# Point mutations in a helical minibinder against a secreted *Streptomyces* protein

The target is a secreted protein from *Streptomyces*, of which the sequence below may be a single domain. The binder is a 78-residue minibinder built from three helices.

Target sequence: MEGVRPVSPVAVGGPALFIGTDTDYVALVRPELDPADPGVRLAAEEAGVAPEEFAGAGDTWAVLLESDGEGDGFELPGVRDAEPADFAQRLRAELAAASGPFTVDGGAVLSLDARPAGADAYAFTAHVTPPDDETGTPLTVETGPLPVAGLLADLDAFLGSLA

Starting binder sequence: SSFRRYKTFKELVKEAGLAHLMSEVYKYSIYLAILRTVRRMYGDTMSEEEIEEKLLEIAKRLLPRLKEYYEEEEEKQQ

Computed backbone of the complex, before any changes:
Amino acid sequence: MEGVRPVSPVAVGGPALFIGTDTDYVALVRPELDPADPGVRLAAEEAGVAPEEFAGAGDTWAVLLESDGEGDGFELPGVRDAEPADFAQRLRAELAAASGPFTVDGGAVLSLDARPAGADAYAFTAHVTPPDDETGTPLTVETGPLPVAGLLADLDAFLGSLA
Amino acid sequence: SSFRRYKTFKELVKEAGLAHLMSEVYKYSIYLAILRTVRRMYGDTMSEEEIEEKLLEIAKRLLPRLKEYYEEEEEKQQ
């Protein structure tokens, strides 16, 4: 029996860039919730608001991260598509050149230190500074080796979603 | 803007038996939308800790209903 393909109750629309693995990643996302989604409708009902109000405008970027079974995330208010697009373009250029270690900054919040990690792969240390946290200790994620071809494909898809 | 209770929300999703049906972006997006909604409704009268507890109350009511929805959908497809 083909397993019941999870009817993923709704694929969240909107641009998303994941760097890492299922357990160790950083992601930039601008979620677009569908007011018709059953989870959205039920959550809106429990919160006492209309589904459209619950879903919002879909114009807010966020950073997600997970490392060693611990996850976090935060909104990036005021960030517009141009900033994640610029970050992705710079990361893509460095990966395409593949000329050694590099660093790419994604504004005040995200910095990626990258180093070659075997044939056609890079490993990343991501540094994430929550906007409301003035303690100054960034959160970090180590991704391990990721194939450059996959990263380039993901970056191309992400940039295409912003066009 | 802090997602301090997101780990707890993910545990509730797992306990409800929904982890394999909800992508990471979907879980995060539902959590964010609940948090934003509660802050808008109660931010003048509740502390952030109280807002987070209200979020978890909503999640605890939502998740069994969502599980029931998916069980009914599976029955229709079998």
């Amino acid at each position: 029996m083909e397993g019941v393909r999870p009817v993923s109750p709704v694929a969240v629309g909107g641009p998303a860039l994941f760097i890492g693995t299922d357990t160790d990643y950083v992601a930039l996302v601008r979620p677009e919730l569908d007011p018709a989604d059953p989870g959205v409708r039920l959550a809106a009902e429990e919160a006492g608001v209309a589904p459209e109000e619950f879903a919002g405008a879909g114009d807010t970027w966020a950073v997600l991260l997970e490392s060693d079974g611990e996850g976090d995330g935060f909104e990036l208010p005021g960030v517009r598509d141009a900033e994640p697009a610029d970050f992705a373009q710079r990361l893509r250029a460095e990966l395409a050149a593949a000329s050694g270690p590099f660093t790419v900054d994604g504004g005040a919040v995200l910095s990626l230190d990258a180093r070659p990690a075997g044939a056609d792969a890079y490993a990343f240390t991501a540094h994430v500074t929550p906007p409301d946290d003035e303690t100054g200790t960034p959160l970090t994620v180590e991704t391990g080796p990721l194939p450059v071809a996959g990263l380039l494909a993901d970056l191309d898809a992400f940039l295409g979603s912003l066009a | 803007s802090s997602f301090r209770r997101y780990k707890t929300f993910k545990e509730l999703v797992k306990e409800a038996g929904l982890a394999h049906l909800m992508s990471e972006v979907y879980k995060y997006s539902i959590y964010l939308a609940i948090l934003r909604t509660v802050r808008r409704m109660y931010g003048d009268t509740m502390s952030e800790e109280e807002i987070e507890e209200k979020l978890l109350e909503i999640a605890k009511r939502l998740l069994p209903r969502l599980k029931e929805y998916y069980e009914e959908e599976e029955e229709k497809q079998q």

Every structure and every outcome described here is computed; none has been measured.

The site on the target combines nonpolar surface with many acidic side chains. Val10, Val12, Pro31 and Leu33 line its loops, Val29, Ala62, Leu64 and Phe74 lie in strands, and Pro38, Leu42 and Ala47 belong to helices. Around them sit Glu45, Glu46, Glu53, Glu66, Glu70, Asp72 and Glu75. In the starting model, helix 2 of the binder crosses the middle of this surface, helix 3 lies along the target's helical residues 38 to 47, and the start of helix 1 meets the strand around Gly73. Each step below introduces two mutations into the working design, which is the best design so far.

## 1. p.Met41Arg and p.Leu66Met

Met41, in helix 2 of the binder, makes only slight contact with the target's Ala47 and Val49. Leu66, in helix 3, rests against the target's Gly39 and Leu42. With both mutations the design comes out level with the working design in the prediction, so the working design is unchanged. The Arg41 side chain hydrogen-bonds to the backbone of the target's Gly48, while Met66 keeps Gly39 but loses Leu42. The new polar contact may offset the lost nonpolar one.

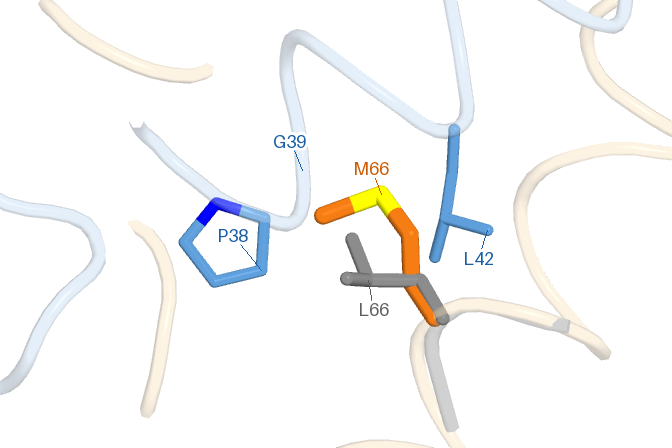
Close-up of p.Leu66Met, with the old side chain in gray, the new one in orange and the target's Pro38, Gly39 and Leu42 in blue. Each close-up shows one of several predicted models, with close polar atoms joined by dashes; the text follows the consensus of the predictions, so the two can differ.

## 2. p.Val25Met and p.Leu32Phe

Both residues are in helix 2. Val25 touches the target's Val12 and Phe18, and Leu32 lies against its Glu75. The double mutant scores neither above nor below the working design, which stays in place. Met25 keeps Val12, gives up Phe18 and adds Ala16, Val29 and Pro31. Phe32 spreads over Gly73, Phe74 and Glu75. Both positions stay nonpolar, which may be why so little changes, although the added contacts bring no predicted gain.

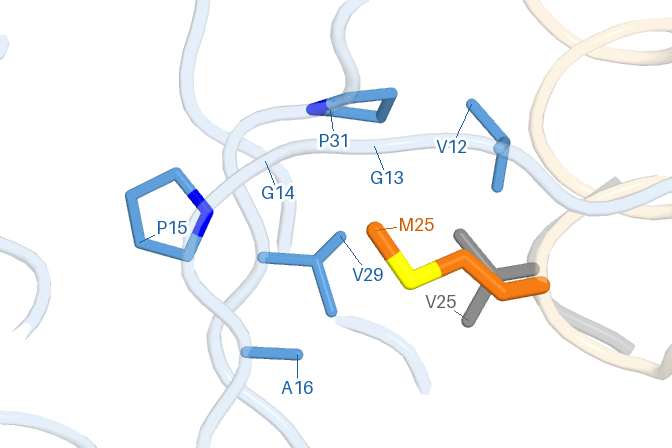
Close-up of p.Val25Met, with the target's Val12, Gly13, Gly14, Pro15, Ala16, Val29 and Pro31.

## 3. p.Glu24Lys and p.Ile34Lys

Glu24, at the start of helix 2, sits near the target's Glu66, a residue of like charge. Ile34, further along the helix, covers the target's Phe54. The pair underperforms the working design in silico by a large margin and is dropped. The binder adopts a different pose. Lys24 finds no lasting partner, while Lys34 still touches Phe54 and forms a salt bridge with Glu75. A likely cause is the charge placed beside an aromatic residue at position 34, though the two mutations are not separated.

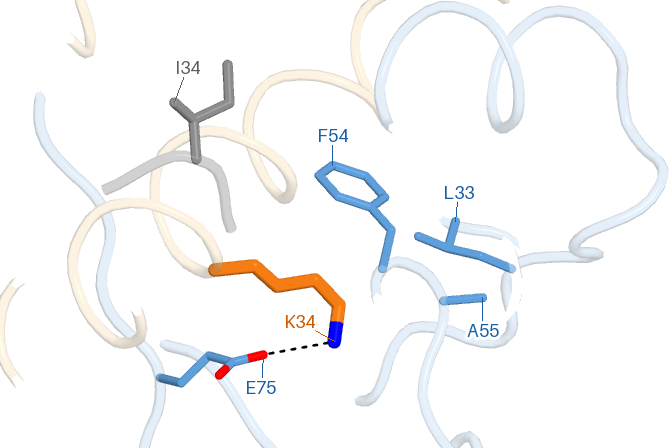
Close-up of p.Ile34Lys, with the old binder laid onto the new pose and the target's Leu33, Phe54, Ala55 and Glu75.

## 4. p.Tyr28Phe and p.Gln77Ala

Tyr28, in helix 2, lies against the target's Val29 and Leu64. Gln77, near the end of the binder, only grazes Val7. Together the mutations come out ahead in the prediction, and the double mutant becomes the working design. Phe28 now touches Val29, Pro31, Ala62 and Leu64, Ala77 touches nothing, and the binder's Tyr26 also reaches Leu33. Phenylalanine lacks tyrosine's polar hydroxyl, which probably suits these nonpolar neighbors, but the share due to p.Gln77Ala is unknown.

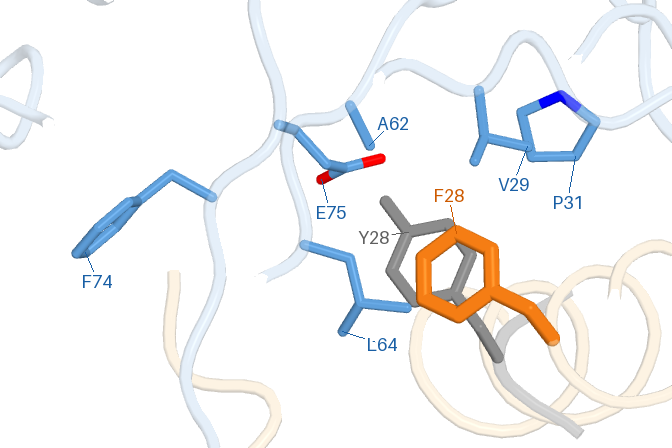
Close-up of p.Tyr28Phe, with the target's Val29, Pro31, Ala62, Leu64, Phe74 and Glu75.

## 5. p.Phe28Tyr and p.Tyr70Phe

This step restores tyrosine at position 28, where Phe28 contacts the target's Val29, Pro31, Ala62 and Leu64. It also changes Tyr70 in helix 3, which touches Pro9. The result scores below the working design, which is kept. Tyr28 contacts Ala62, Leu64, Gly73 and Phe74, and its side chain hydrogen-bonds to the backbone of Glu75. Phe70 loses Pro9, Tyr26 loses Leu33 and Asp37, and Leu66 loses Leu42. The new hydrogen bond apparently does not make up for the contacts lost across the interface.

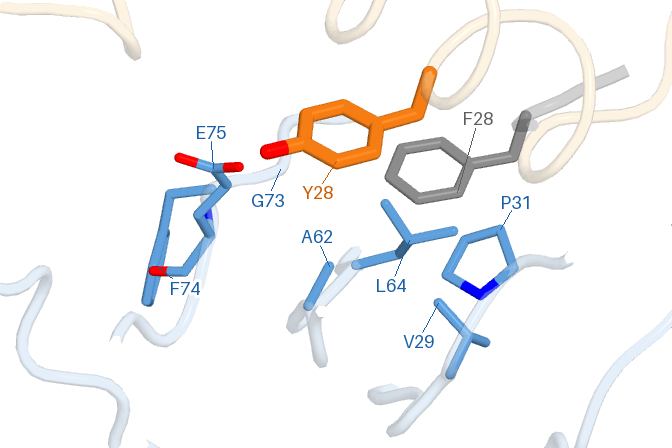
Close-up of p.Phe28Tyr, with the target's Val29, Pro31, Ala62, Leu64, Gly73, Phe74 and Glu75.

## 6. p.Leu21Pro and p.Ser29Leu

Leu21, in the loop before helix 2, has no contact with the target. Ser29, in helix 2, touches the target's Pro31 and Leu33, and its side chain hydrogen-bonds to the backbone of Gly13. The double mutant comes out behind in the prediction and is not carried forward. The binder shifts: Leu29 meets Val12 and Pro31, Ser2 and Phe3 gain contacts around Glu70 to Asp72, and Tyr26, Phe28 and Leu32 each lose one. Leucine's side chain cannot replace the serine hydrogen bond, which may contribute.

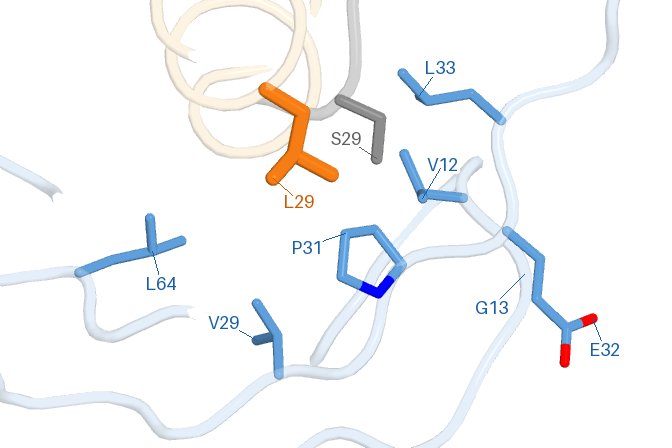
Close-up of p.Ser29Leu, with the target's Val12, Gly13, Val29, Pro31, Glu32, Leu33 and Leu64.

## 7. p.Tyr26Ser and p.Ser29Asp

Tyr26, in helix 2, lies against the target's Ala11, Leu33 and Asp37 and hydrogen-bonds to Asp37. Ser29 makes the contacts described in step 6. Changing both underperforms the working design in silico, and the working design stands. The Ser26 side chain hydrogen-bonds to the backbone of Val10. Asp29 touches Val12, Pro31 and Leu33 without the bond to Gly13. Lys7 gains a salt bridge with Glu70, but Ile30 loses Val40 and Arg40 loses its packing against Glu53. Serine is probably too small to cover the surface that Tyr26 covers.

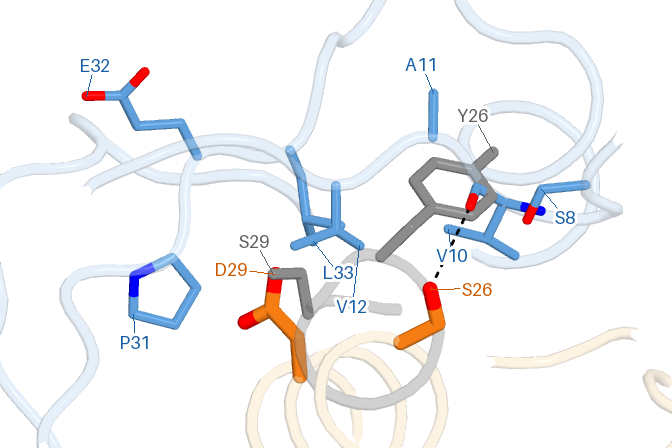
Close-up of p.Tyr26Ser and p.Ser29Asp, with the target's Ser8, Val10, Ala11, Val12, Pro31, Glu32 and Leu33.

## 8. p.Thr37Trp and p.Ile58Asn

Thr37, in helix 2, touches the target's Val49. Ile58, at the start of helix 3, rests on Glu46 and Ala47. The pair scores far below the working design and is set aside. Trp37 keeps Val49 and adds Ala47, whereas Asn58 has no lasting contact and the neighboring Arg61 loses its hydrogen bond to the backbone of Glu46. Replacing a nonpolar side chain with a polar one at position 58 is the likelier problem, but the tryptophan cannot be cleared.

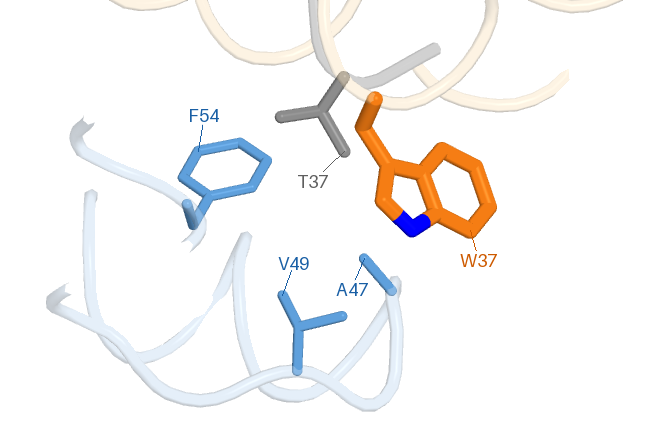
Close-up of p.Thr37Trp, with the target's Ala47, Val49 and Phe54.

## 9. p.Phe28Trp and p.Arg65Tyr

Phe28 contacts the target's Val29, Pro31, Ala62 and Leu64. Arg65, in helix 3, lies over Leu42 and forms salt bridges with Glu45 and Glu46. The double mutant comes out behind the working design, which remains. Trp28 touches Phe18 and Leu64 and hydrogen-bonds to Tyr25, losing the other nonpolar contacts. Tyr65 only skims Leu42 and Glu46. Tyrosine is uncharged and cannot form the salt bridges, a plausible part of the loss.

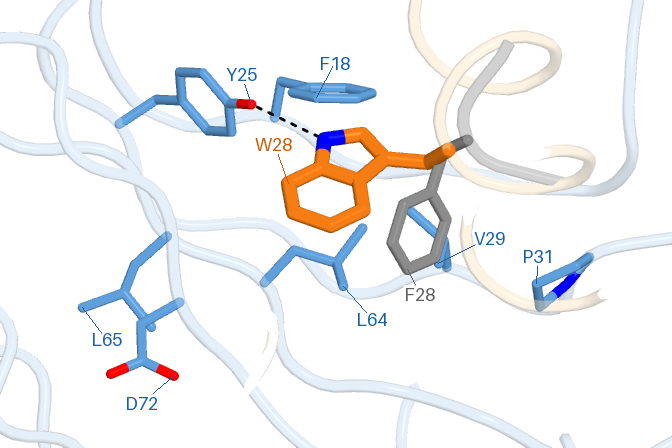
Close-up of p.Phe28Trp, with the target's Phe18, Tyr25, Val29, Pro31, Leu64, Leu65 and Asp72.

## 10. p.Arg4His and p.Arg36Met

Arg4, in helix 1, has no steady partner on the target, and Arg36, in helix 2, makes slight contact with Ala55 and Glu75. The prediction places the double mutant on a par with the working design, so nothing is carried forward. His4 comes near Asp72, and Met36 settles against Ala57. Phe3 exchanges Asp72 for Pro130 and Asp133. Neither arginine has much contact to lose, which fits the flat result.

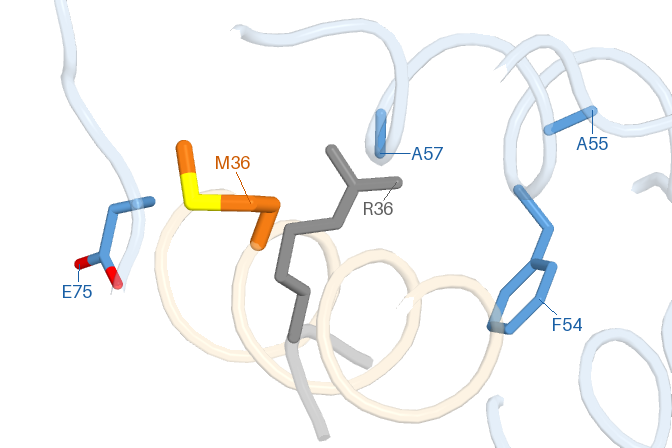
Close-up of p.Arg36Met, with the target's Phe54, Ala55, Ala57 and Glu75.

## 11. p.Tyr69Glu and p.Lys76Met

Tyr69, in helix 3, leans on the target's Pro38, and Lys76, near the end of the binder, touches nothing. Once both are changed, the design performs about equally in silico, and the working design is retained. Glu69 still contacts Pro38 and Met76 remains free. The binder's Leu66 loses Gly39 and Leu42, and the contacts do not explain why this has no visible cost.

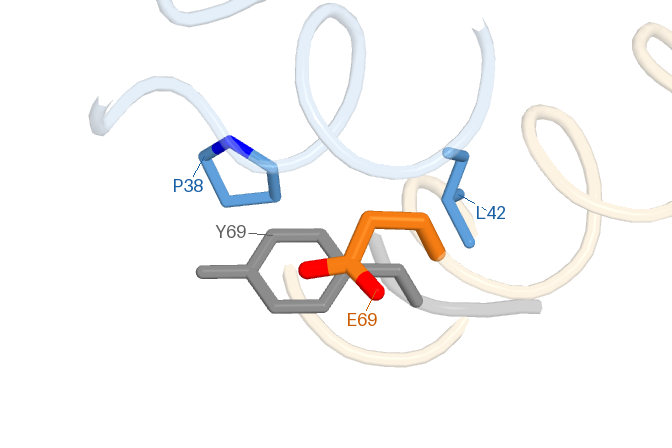
Close-up of p.Tyr69Glu, with the target's Pro38 and Leu42.

## 12. p.Leu21Phe and p.Arg36Asn

Leu21, in the loop before helix 2, has no target contact, and Arg36 has only its slight one with Ala55 and Glu75. The double mutant outperforms the working design in silico and replaces it. Residue 21 now pairs with the target's Val10, backbone to backbone. Ser23 does the same and also hydrogen-bonds to the Val10 backbone through its side chain. Asn36 hydrogen-bonds to Glu75, and Lys7 forms a salt bridge with Glu70. The added polar contacts probably help, but the gain cannot be assigned to either mutation.

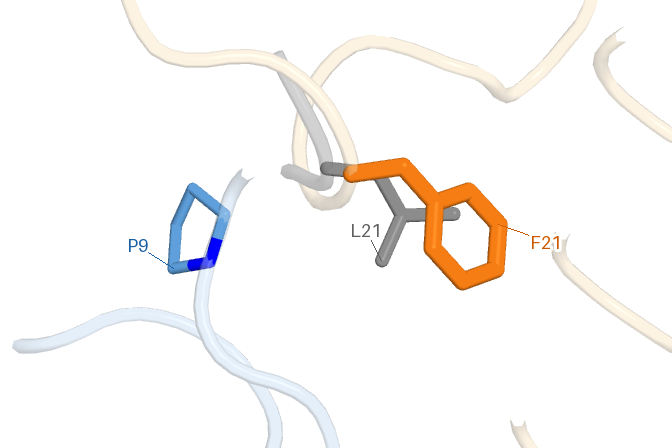
Close-up of p.Leu21Phe, with the old binder laid onto the new pose and the target's Pro9.

## 13. p.Ser29Ala and p.Met41Lys

In the new working design, Ser29 touches the target's Pro31 and Leu33 but no longer hydrogen-bonds to Gly13. Met41 still makes only slight contact with Ala47 and Val49. The two mutations leave the prediction essentially where it was, and the working design is kept. Ala29 holds the same two contacts, and the Lys41 side chain hydrogen-bonds to the backbone of Ala47. With no serine hydrogen bond left to lose, alanine is probably an even exchange.

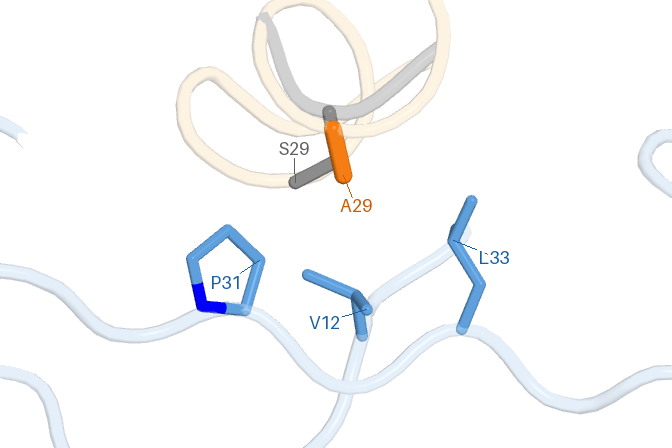
Close-up of p.Ser29Ala, with the target's Val12, Pro31 and Leu33.

## 14. p.Lys10Ser and p.Tyr26Val

Lys10, in helix 1, lies against the target's Gly71. Tyr26 contacts Val10, Leu33 and Asp37, with a hydrogen bond to Asp37. The double mutant matches the working design in the prediction and does not displace it. Ser10 touches nothing, while Val26 contacts Val10 and Val12. The backbone hydrogen bonds from Phe21 and Ser23 to Val10 disappear. Valine remains nonpolar beside two valines, which may soften the loss of the tyrosine.

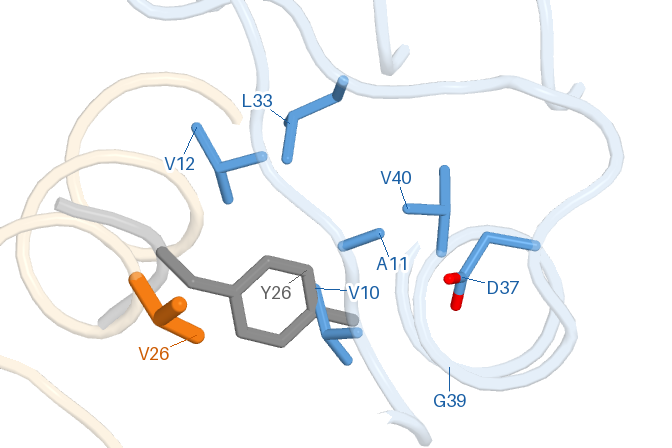
Close-up of p.Tyr26Val, with the target's Val10, Ala11, Val12, Leu33, Asp37, Gly39 and Val40.

## 15. p.Tyr6Phe and p.Ser23Glu

Tyr6, in helix 1, rests on the target's Asp72. Ser23 holds the backbone of Val10 through both its own backbone and its side chain. The pair falls far behind the working design in the prediction and is rejected. Phe6 keeps Asp72 and adds Gly73, but Glu23 has no steady contact. The Phe21 bond to Val10 and the salt bridge between Lys7 and Glu70 are also gone. The loss of the Ser23 hydrogen bonds is the most visible candidate cause.

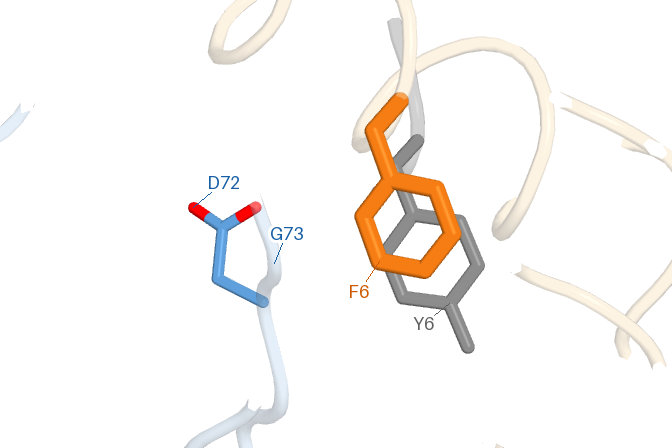
Close-up of p.Tyr6Phe, with the target's Asp72 and Gly73.

## 16. p.Phe3Tyr and p.Phe28His

Phe3, in helix 1, touches the target's Asp72, and Phe28 now lies against Ala62, Leu64, Gly73 and Phe74. With both changed, the design scores below the working design, which stays. Tyr3 keeps Asp72 and adds Phe74 and Pro130. His28 touches the same four residues as before, yet Ser23 loses its hydrogen bonds to Val10. Histidine is more polar than phenylalanine, probably a poorer match for this largely nonpolar surface.

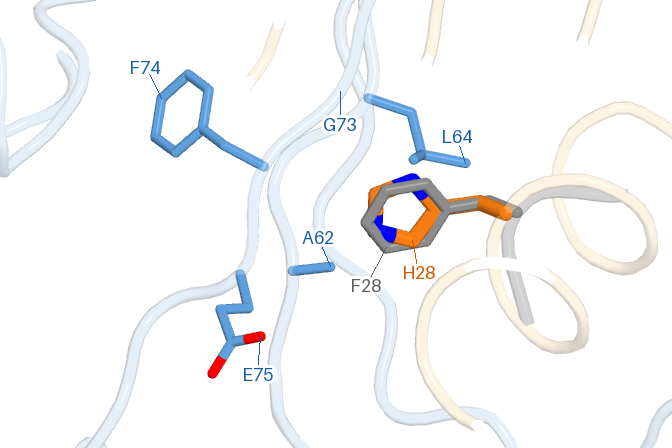
Close-up of p.Phe28His, with the target's Ala62, Leu64, Gly73, Phe74 and Glu75.

## 17. p.Ser23Leu and p.Leu32Met

Ser23 again starts with its hydrogen bonds to the backbone of the target's Val10, and Leu32 lies against Glu75. The double mutant underperforms in silico by a wide margin, leaving the working design as it was. The pose shifts. Leu23 merely brushes Ser8, while Met32 keeps Glu75. Phe21 loses its bond to Val10, and Lys7 loses its salt bridge with Glu70. Leucine's side chain cannot hydrogen-bond, which probably matters more than the mild change at position 32.

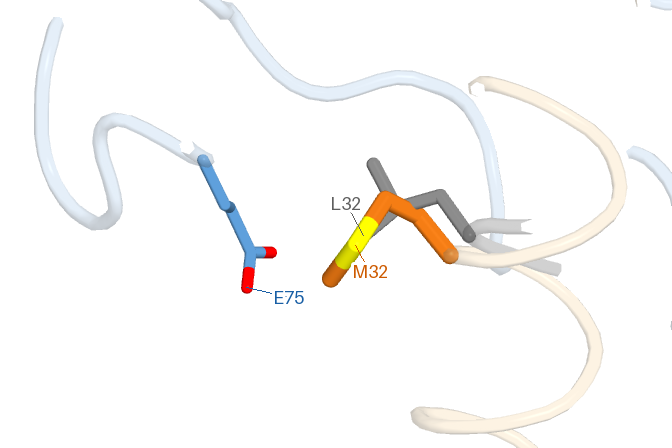
Close-up of p.Leu32Met, with the target's Glu75.

## The final design

The best design is the one reached in step 12. It differs from the start by p.Leu21Phe, p.Tyr28Phe, p.Arg36Asn and p.Gln77Ala, and it comes out far ahead of the start in the prediction. Its interface is modelled with confidence, but whether it binds is unknown.

Final binder sequence: SSFRRYKTFKELVKEAGLAHFMSEVYKFSIYLAILNTVRRMYGDTMSEEEIEEKLLEIAKRLLPRLKEYYEEEEEKAQ

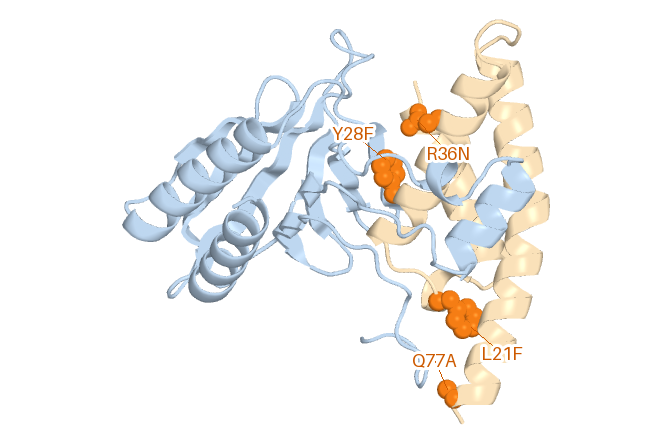
The whole final complex, with the target in pale blue, the binder in pale orange and the side chains that differ from the start as orange spheres.

## What this target wants from a binder

The predictions favor a nonpolar center on helix 2. Position 28, facing Ala62, Leu64 and Phe74 of the target, is the best-tested: phenylalanine is favored over tyrosine, tryptophan and histidine, although every comparison includes a second mutation. Position 34, against Phe54, seems to want a nonpolar side chain rather than lysine, and position 58, against Ala47, a nonpolar one rather than asparagine. Each rests on one paired step. Position 26 appears to accept tyrosine or valine, but serine fares worse.

The loop before helix 2 needs a small polar residue at position 23. Serine there can hydrogen-bond to the backbone of Val10, and both glutamate and leucine coincide with large predicted losses. At position 29, serine and alanine come out level, while leucine and aspartate appear in weaker designs.

The target's acidic rim favors basic or hydrogen-bonding partners. Arg61 and Arg65 meet Glu45 and Glu46, Arg40 meets Glu53, Lys7 meets Glu70, and Asn36 meets Glu75. Yet a positive charge is no remedy everywhere, as lysine at position 34 gains a salt bridge in a much weaker design. Positions 4, 41, 66 and 69 tolerate the changes tried and offer room for variation. The main things to avoid are charge in the nonpolar center and any replacement that costs the loop its hold on Val10.